User: What chemical problem does this site on the adipose-secreted signaling protein from Pectinidae pose for a nanobody?

The target sequence is: MDPKENNGEHAHVHFEAEQVKAHDLEIQLKYVSEGRVEVHLGFLQMFHHYTVKFCIQDRLSEDIVADPSKNLYVHLKEYSPTEDGLGHNIEVEFHAIKEKLINETLTIKSSTDQTQTLDLLFMARVLGKGKGVPAIKNGIHCYKMDTEDDTDAHSDWQGF

The starting nanobody is: QVQLQESGGGLVQPGGSLRLSCTASESISNLVVMGWYRQISGKERELVARIKFVLGRIDYSDSVKGRFTITRDNTKNTVYLQMNSLKRGDTAVYYCNAKKYGGSSPKDIWGQGTQVTVSS

The two are predicted to dock like this:
Amino acid sequence: MDPKENNGEHAHVHFEAEQVKAHDLEIQLKYVSEGRVEVHLGFLQMFHHYTVKFCIQDRLSEDIVADPSKNLYVHLKEYSPTEDGLGHNIEVEFHAIKEKLINETLTIKSSTDQTQTLDLLFMARVLGKGKGVPAIKNGIHCYKMDTEDDTDAHSDWQGF
Amino acid sequence: QVQLQESGGGLVQPGGSLRLSCTASESISNLVVMGWYRQISGKERELVARIKFVLGRIDYSDSVKGRFTITRDNTKNTVYLQMNSLKRGDTAVYYCNAKKYGGSSPKDIWGQGTQVTVSS
């Protein structure tokens, strides 16, 4: 039987999680400059892979392309125009593969004019094992967890 | 959570002027669109003017073009609506609106409204 996995039914712990949901559960955007938006993801768990859904306002064409080749942490998965026609709904995959403060840029461009670009700077704090269970923001969903199997313990990249 | 507070409404004669203010509880640089809607008694709420901060554009309804001017002051977290050459048909409750992005869809945030009455 899974202890603590049923925390949804443990009211004394849930009042704290409910309070967090009441205050700041939405992904926050900060428009730093015309071509640059910070996307604040808050705290995430190490060895988790997330889908991240959010909407932005932008000047890009309805069809967009992403620069896919340079980033280990974030990749554009899906997009659509927003209902108000002023921007895009965006879905990315975000890979929380290191315990650190992550600042990673995904550049998206108008498909019809590749000089029209927007940099999405994804900002997250990735918590290691045993650092607590973060309140995950609305729109962020874990779809895969890496095994914490010690078969990779002798790998150099495991020395976080 | 963003809150909006309007002020500046009141009673004015036709041809007169008023300036409405809308102050946001957080920096308006975090709000992507701000503007004014109005509800004339017995009618649906309609756009008056809005600033689209990211797009750098201002929209006015046709009925107010040339008479109303929307401006912003980032240091005071405030958006203003200067209303000149007021007509009796401008009588309405004026609502400040902001749009916030980041969630699953754009979210509208509304103030409580301020009454503007144009009457002799």
């Amino acid at each position: 039987m899974d202890p603590k996995e049923n925390n949804g039914e443990h009211a004394h712990v849930h009042f704290e999680a409910e309070q967090v949901k009441a205050h700041d559960l939405e992904i926050q955007l900060k428009y730093v400059s015309e071509g640059r938006v910070e996307v604040h993801l808050g705290f995430l768990q190490m060895f988790h892979h997330y889908t991240v859904k959010f909407c932005i306002q932008d000047r890009l064409s309805e069809d967009i392309v992403a620069d896919p080749s340079k980033n280990l942490y974030v990749h554009l998965k899906e997009y659509s125009p927003t209902e108000d026609g002023l921007g895009h709904n965006i879905e990315v995959e975000f890979h929380a593969i290191k315990e650190k403060l992550i600042n990673e840029t995904l550049t998206i461009k108008s498909s019809t004019d590749q000089t029209q670009t927007l940099d999405l700077l994804f900002m997250a704090r990735v918590l290691g094992k045993g650092k607590g269970v973060p309140a995950i923001k609305n729109g962020i969903h874990c779809y895969k967890m890496d095994t914490e199997d010690d078969t990779d313990a002798h790998s150099d990249w495991q020395g976080f | 959570q963003v809150q909006l507070q309007e002020s500046g409404g009141g009673l004015v004669q036709p041809g007169g002027s008023l300036r409405l203010s809308c102050t946001a509880s957080e920096s308006i640089s975090n709000l992507v669109v701000m503007g004014w809607y109005r509800q004339i008694s017995g009618k649906e709420r309609e756009l008056v003017a809005r600033i689209k901060f990211v797009l750098g554009r201002i929209d006015y309804s046709d009925s107010v073009k040339g008479r109303f001017t929307i401006t912003r002051d980032n240091t005071k977290n405030t958006v203003y609506l200067q209303m000149n050459s007021l007509k009796r048909g401008d009588t309405a409750v004026y609502y400040c609106n902001a749009k916030k992005y980041g969630g699953s869809s754009p979210k509208d945030i509304w103030g409580q409204g301020t009454q503007v009455t144009v009457s002799s």

Reply: The site combines strands and loops, with greasy, polar and charged side chains close together. A binder has to cover the nonpolar patches while providing partners for the polar groups it buries, backbone included. Every structure and effect here comes from computational modelling and comparison of the modelled interfaces, not from measurement. Residues are numbered sequentially along each chain, without an antibody numbering scheme.

User: What does G103S do in the nanobody's CDR3?

Reply: It is predicted to be severely damaging. Gly103 forms a backbone-to-backbone hydrogen bond with the target's Cys55, and with serine the model finds no reliable binding arrangement. The loop may need a bend or a close approach that only glycine allows.

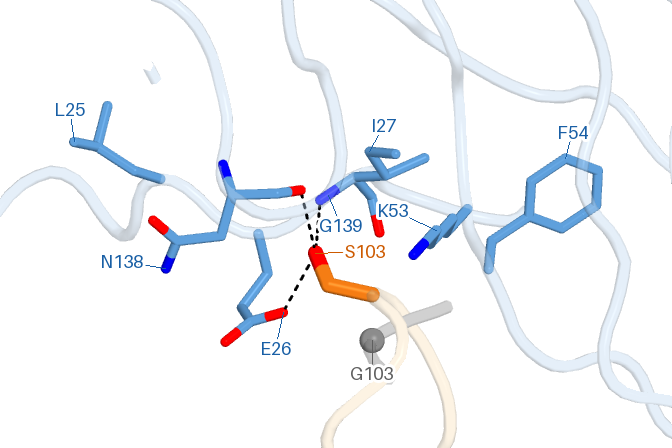
G103S is shown near the target's Ile27, Lys53 and Phe54, with the old side chain gray, the new one orange and target residues blue. In every panel, a dashed line is a polar contact in that particular model; the description keeps to bonds found in a majority of the models.

User: And G102H, next door?

Reply: This too is predicted to be very damaging. Gly102 also hydrogen-bonds to the backbone of the target's Cys55, and the histidine variant cannot be placed with confidence. A bulky ring probably has no room where the backbones meet.

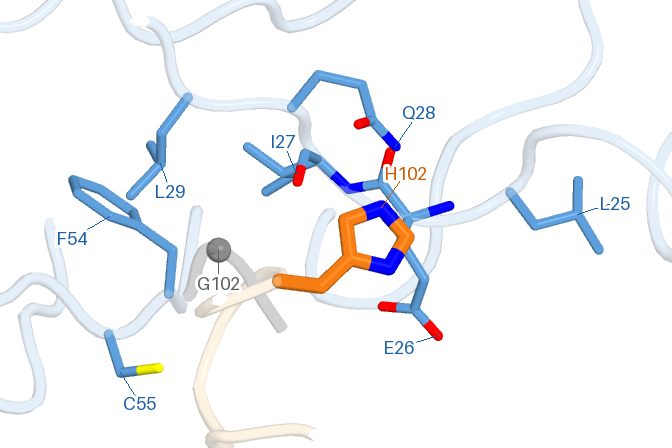
G102H is overlaid on the earlier design's pose, near the target's Ile27, Phe54 and Cys55.

User: How does P106N fare, further along CDR3?

Reply: The prediction is heavily damaging. Pro106 rests against the target's Cys55 and Thr82, whereas asparagine yields no dependable complex. Losing the ring plausibly removes both a nonpolar surface and a restraint on the loop.

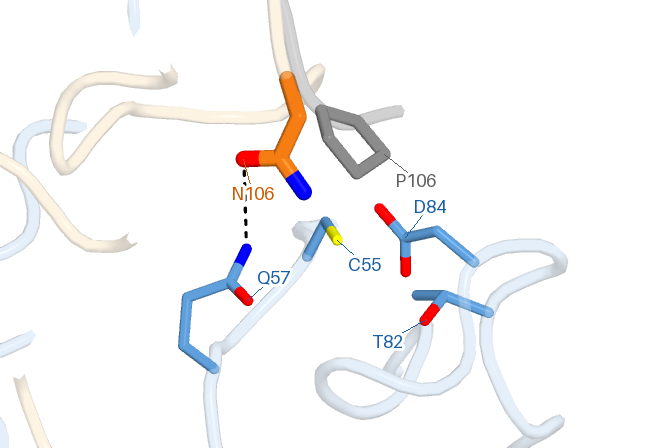
P106N is shown with the target's Cys55, Gln57, Thr82 and Asp84.

User: What about K52S in CDR2?

Reply: K52S is predicted to be advantageous, and this variant becomes the parent sequence. Lys52 lies against the target's Leu86, while serine hydrogen-bonds to the target's Gln57 instead. The benefit may come from trading a long, charged chain beside a leucine for a small hydroxyl with a polar partner.

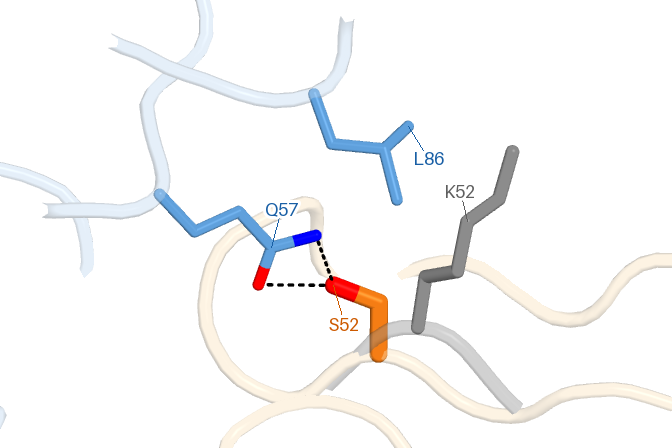
K52S is shown with the target's Gln57 and Leu86.

User: What happens when S105P is added in CDR3?

Reply: It is predicted to be advantageous and is carried forward. Serine and proline both only graze the target's Cys55 and Asn89, so the changes lie elsewhere. The binder's Leu31, in CDR1, now meets the target's Leu29 and Tyr31 and makes a backbone hydrogen bond to Gln57. Meanwhile, the binder's Val32 leaves the target's Tyr31, and Gly103 loses its bond to Cys55. Proline may stiffen CDR3 in a shape that reseats the nanobody.

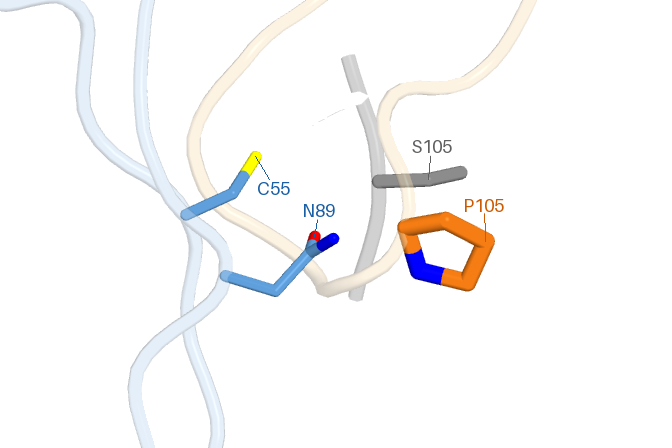
S105P is shown with the target's Cys55 and Asn89.

User: How does G102S compare with this parent sequence?

Reply: The model rates it as strongly damaging. Ser102 touches the target's Glu26, but the backbone bond to Cys55 is gone, as are the contacts of the binder's Leu31. Since both serine and histidine do poorly, this position seems to need glycine's lack of a side chain.

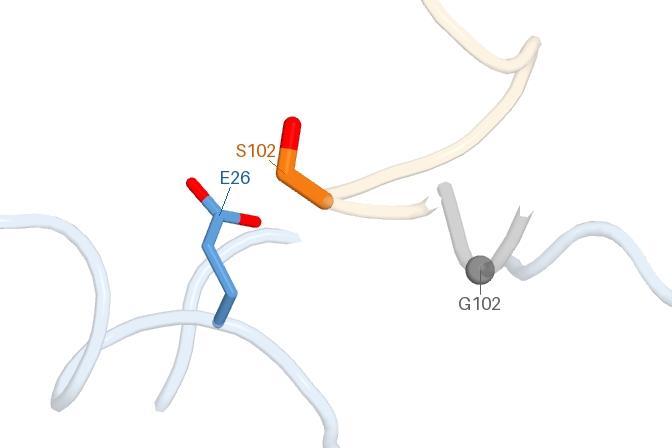
G102S is shown near the target's Glu26, with the old binder overlaid on the new pose.

User: And S52T?

Reply: Despite adding only a methyl group, it is predicted to be highly damaging. Thr52 presses against the target's Gln57 and Leu86 without serine's hydrogen bond, and the binder's Leu31 loses its hold. The branch may keep the hydroxyl from pointing at Gln57.

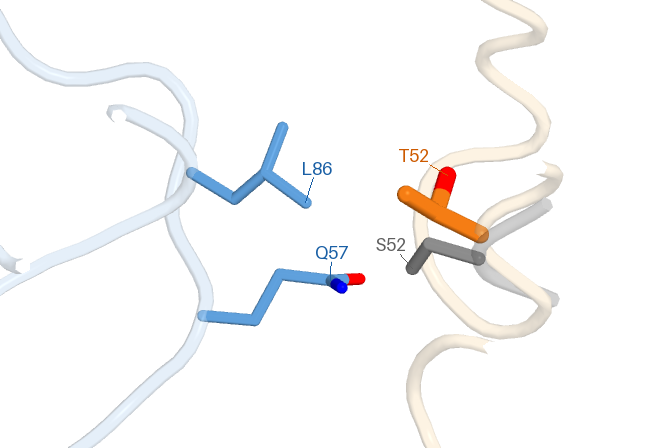
S52T is shown with the target's Gln57 and Leu86.

User: What does L55M do in CDR2?

Reply: A large damaging effect is predicted. In the parent sequence, Leu55 nestles against the target's Gln57, Asp58 and Leu86, with a backbone hydrogen bond to Arg59. Methionine keeps most of this but trades contact with Leu86 for Arg59, and the binder's Leu31 disengages. Leucine's branched shape may matter, though the small local change hardly explains so large a loss.

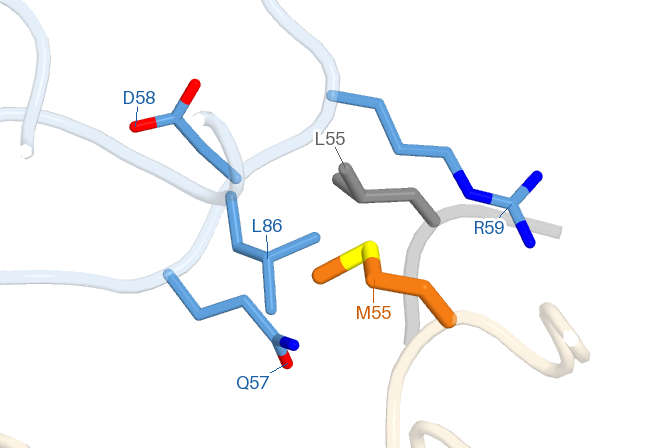
L55M is shown with the target's Gln57, Asp58, Arg59 and Leu86.

User: What about S104I in CDR3?

Reply: It is predicted to be damaging, though more moderately. Ser104 touches the target's Lys53 and Phe54 and hydrogen-bonds to Asn89. Isoleucine lies against all of these plus Cys55, but cannot make that bond, and the binder's Leu31 comes away. Its bulk may nudge the nanobody out of position.

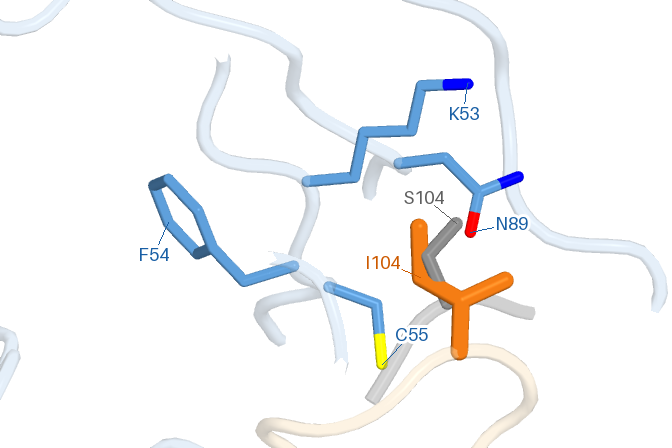
S104I is shown with the target's Lys53, Phe54, Cys55 and Asn89.

User: How does L55S fare?

Reply: Serine here is predicted to be severely damaging. It merely touches the target's Arg59, giving up leucine's other contacts and the backbone hydrogen bond, and the binder's Leu31 is dislodged as well. It is probably too small and polar to fill leucine's place.

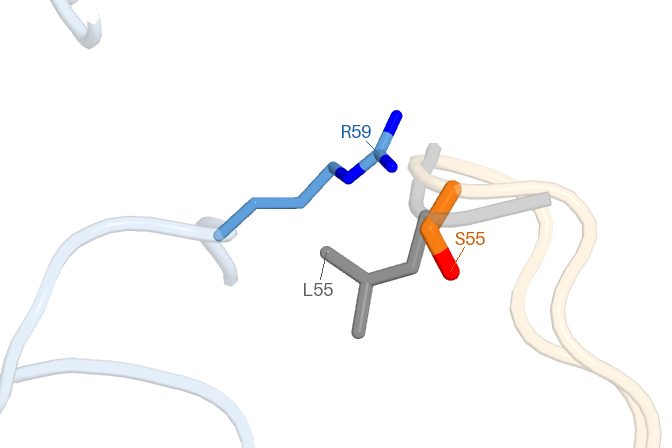
L55S is shown near the target's Arg59, with the old binder overlaid on the new pose.

User: What does Y101R do in CDR3?

Reply: The predicted effect is very damaging. Tyr101 lies across the target's Cys55, Ile56 and Gln57 and hydrogen-bonds to Asp84. Arginine could in principle pair with that aspartate, yet no trustworthy pose emerges. A flexible, charged chain seems a poor substitute for the flat ring.

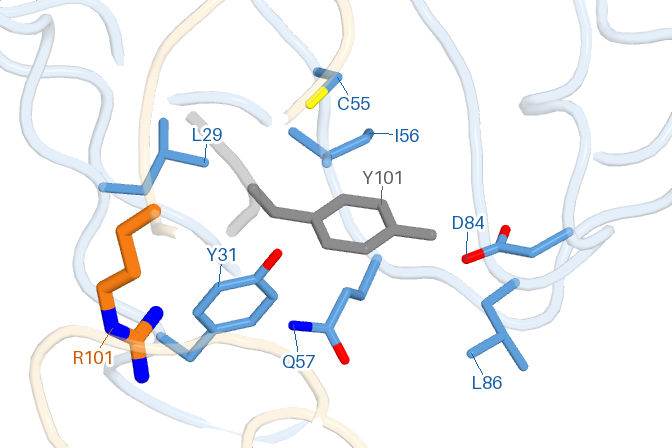
Y101R is overlaid on the earlier design's pose, near the target's Cys55, Ile56, Gln57 and Asp84.

User: And Y101Q?

Reply: Glutamine is predicted to be damaging, but less so than arginine. It abandons tyrosine's partners to touch the target's Leu29 and hydrogen-bond to its backbone. The nanobody shifts, restoring the bond from Gly103 to the target's Cys55 but losing the binder's Leu31 contacts. The new arrangement apparently compensates only in part.

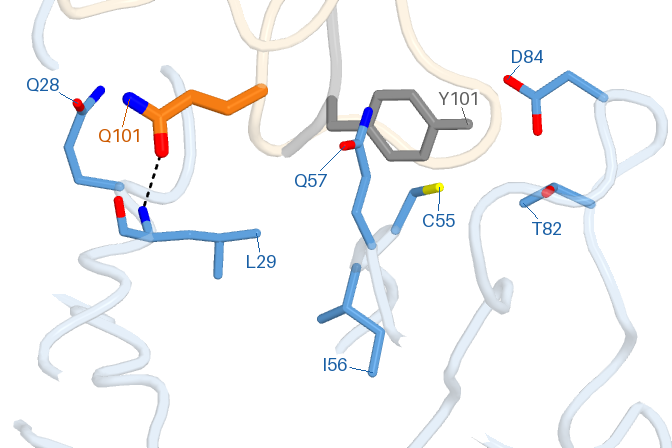
Y101Q is shown with target residues including Leu29, Cys55, Gln57 and Asp84.

User: What about Y101I?

Reply: That mutation is predicted to be heavily damaging, and it leaves the model unsure how the nanobody sits. Isoleucine is nonpolar but has neither a flat face nor a hydroxyl for the target's Asp84. Together, the substitutions suggest that tyrosine suits this spot by offering both.

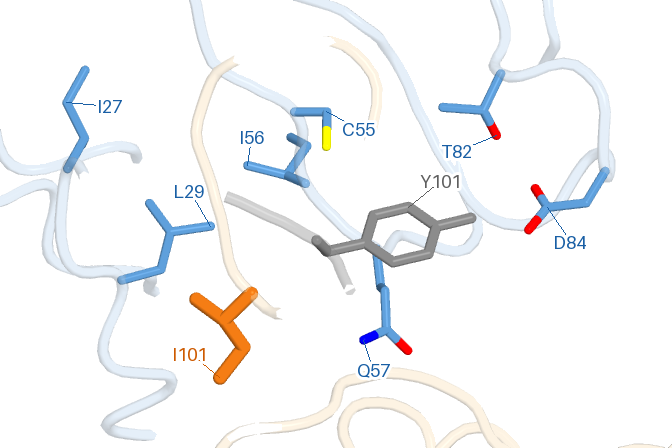
Y101I is overlaid on the earlier design's pose, near the target's Cys55, Ile56, Gln57 and Asp84.

User: How does S52R do?

Reply: It comes out as strongly damaging in the prediction. Serine's bond to the target's Gln57 gives way to no credible complex at all. Arginine may crowd the site, but size cannot be the whole story, since the starting lysine is accommodated and the small threonine does badly.

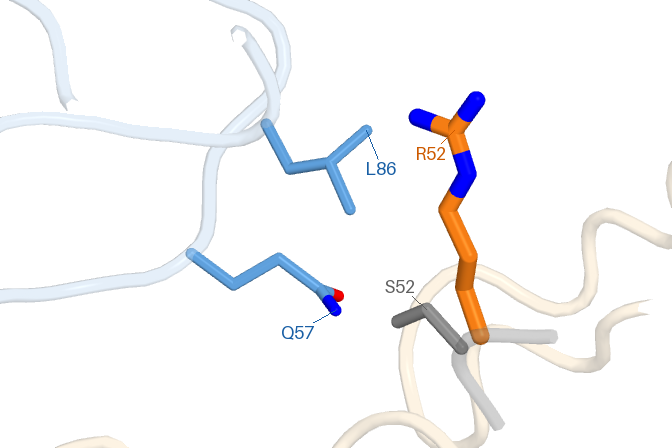
S52R is shown with the target's Gln57 and Leu86.

User: What happens with P105N?

Reply: P105N is predicted to be damaging. Like proline, asparagine only brushes the target's Cys55. Gly103 regains its backbone bond, but the binder's Leu31, Val33 and Leu55 lose touch with the target's Tyr31, Gln57 and Leu86, respectively. This fits the idea that proline acts indirectly, through loop shape.

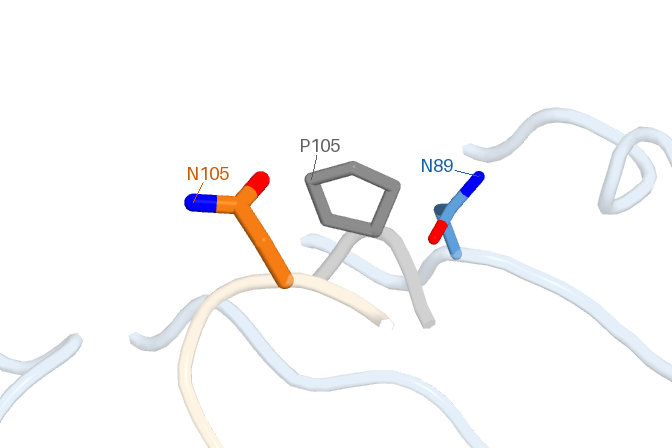
P105N is shown with the target's Asn89.

User: And L55N?

Reply: The model predicts a severely damaging change. Asparagine touches only the target's Arg59, without leucine's backbone hydrogen bond. The pose moves, and the binder's Leu31 lets go while Val32 meets the target's Tyr31 and Gln57. With methionine and serine also doing poorly, this position appears to need both leucine's shape and its nonpolar character.

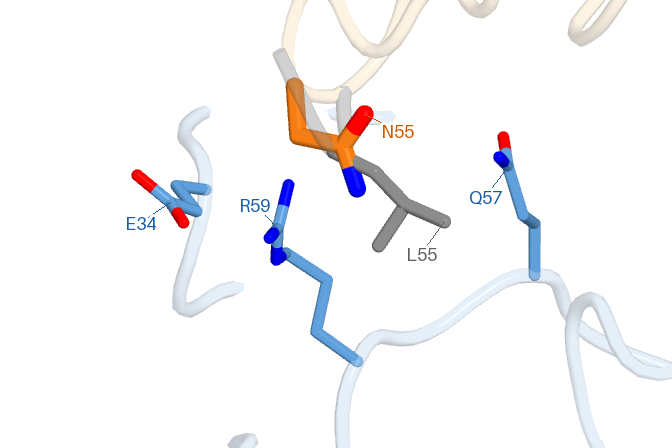
L55N is shown near the target's Glu34, Gln57 and Arg59, with the old binder overlaid on the new pose.

User: What does S104A do?

Reply: Alanine is predicted to be advantageous, making this variant the new parent sequence. It sits against the target's Phe54 and Asn89, giving up serine's contact with Lys53 and hydrogen bond to Asn89, while the rest of the interface holds. That bond therefore looks dispensable, and isoleucine's problem is more likely its bulk. A methyl group may fit snugly without the cost of stripping water from a hydroxyl.

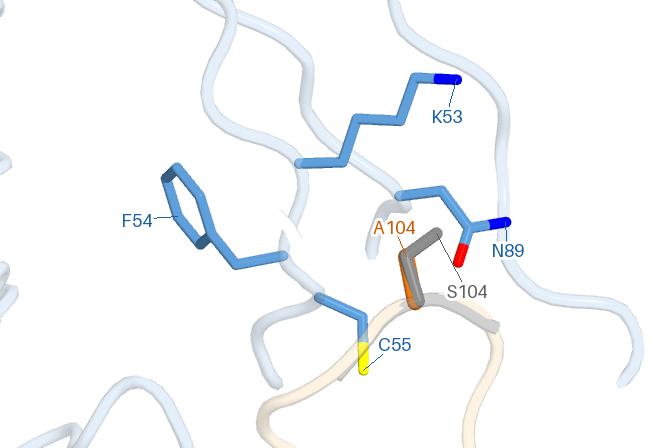
S104A is shown with the target's Lys53, Phe54, Cys55 and Asn89.

User: How does R50A fare in CDR2?

Reply: It is predicted to be highly damaging. Arg50 lies along the target's Asp84 and Leu86 and hydrogen-bonds to the Asp84 backbone. Alanine makes no lasting contact, and the binder's Leu31 again loses its partners. Arginine's reach probably anchors the nanobody on this acidic loop.

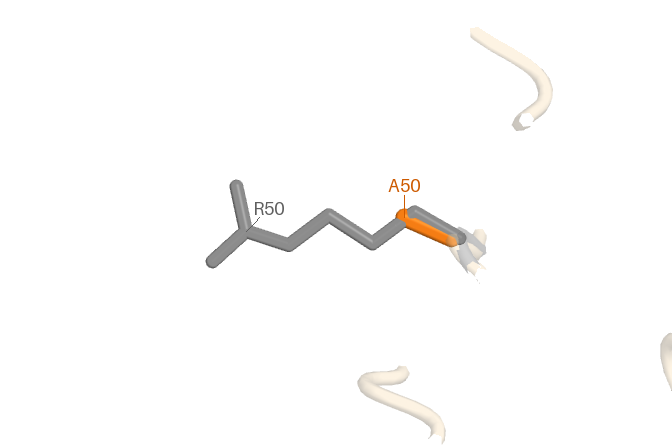
R50A is shown with the old binder overlaid on the new pose and no target residue near enough to draw.

User: Which design is best overall?

Reply: The one combining K52S, S105P and S104A, which is predicted to be far better than the start and has a confidently modelled interface.

Its sequence is: QVQLQESGGGLVQPGGSLRLSCTASESISNLVVMGWYRQISGKERELVARISFVLGRIDYSDSVKGRFTITRDNTKNTVYLQMNSLKRGDTAVYYCNAKKYGGAPPKDIWGQGTQVTVSS

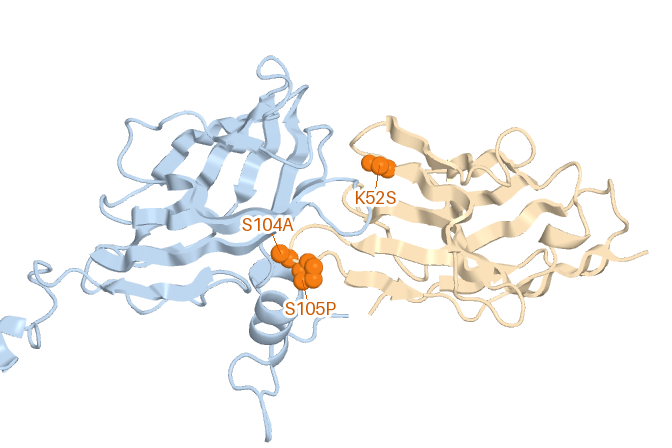
The final complex shows the target in pale blue, the binder in pale orange and the side chains that differ from the start as orange spheres.

User: So what does this target want from a binder?

Reply: The predictions favor a closely fitted CDR3 along the target strand from Phe54 to Gln57. On the binder, that means Tyr101 covering the strand and reaching the target's Asp84, Gly102 pairing with the Cys55 backbone, and a small alanine at 104. They also favor glycine at 103, proline at 105, probably for loop shape, and proline at 106 against the target's Cys55 and Thr82.

In CDR2, they favor Arg50 reaching the target's Asp84 and Leu86, Ser52 hydrogen-bonding to Gln57, and Leu55 beside Gln57 and Asp58 with its backbone bonded to Arg59. In CDR1, the binder's Leu31 loses contact with the target in many poorer variants, so it looks like a sign of good seating, although it is never mutated itself.

The predictions argue against side chains at the two glycines, bulk at 104, threonine or arginine at 52, shortening Arg50, and replacing Tyr101, Leu55 or either proline. Even conservative swaps can be costly here, and extra contact at one position is no gain if it unseats the rest of the nanobody.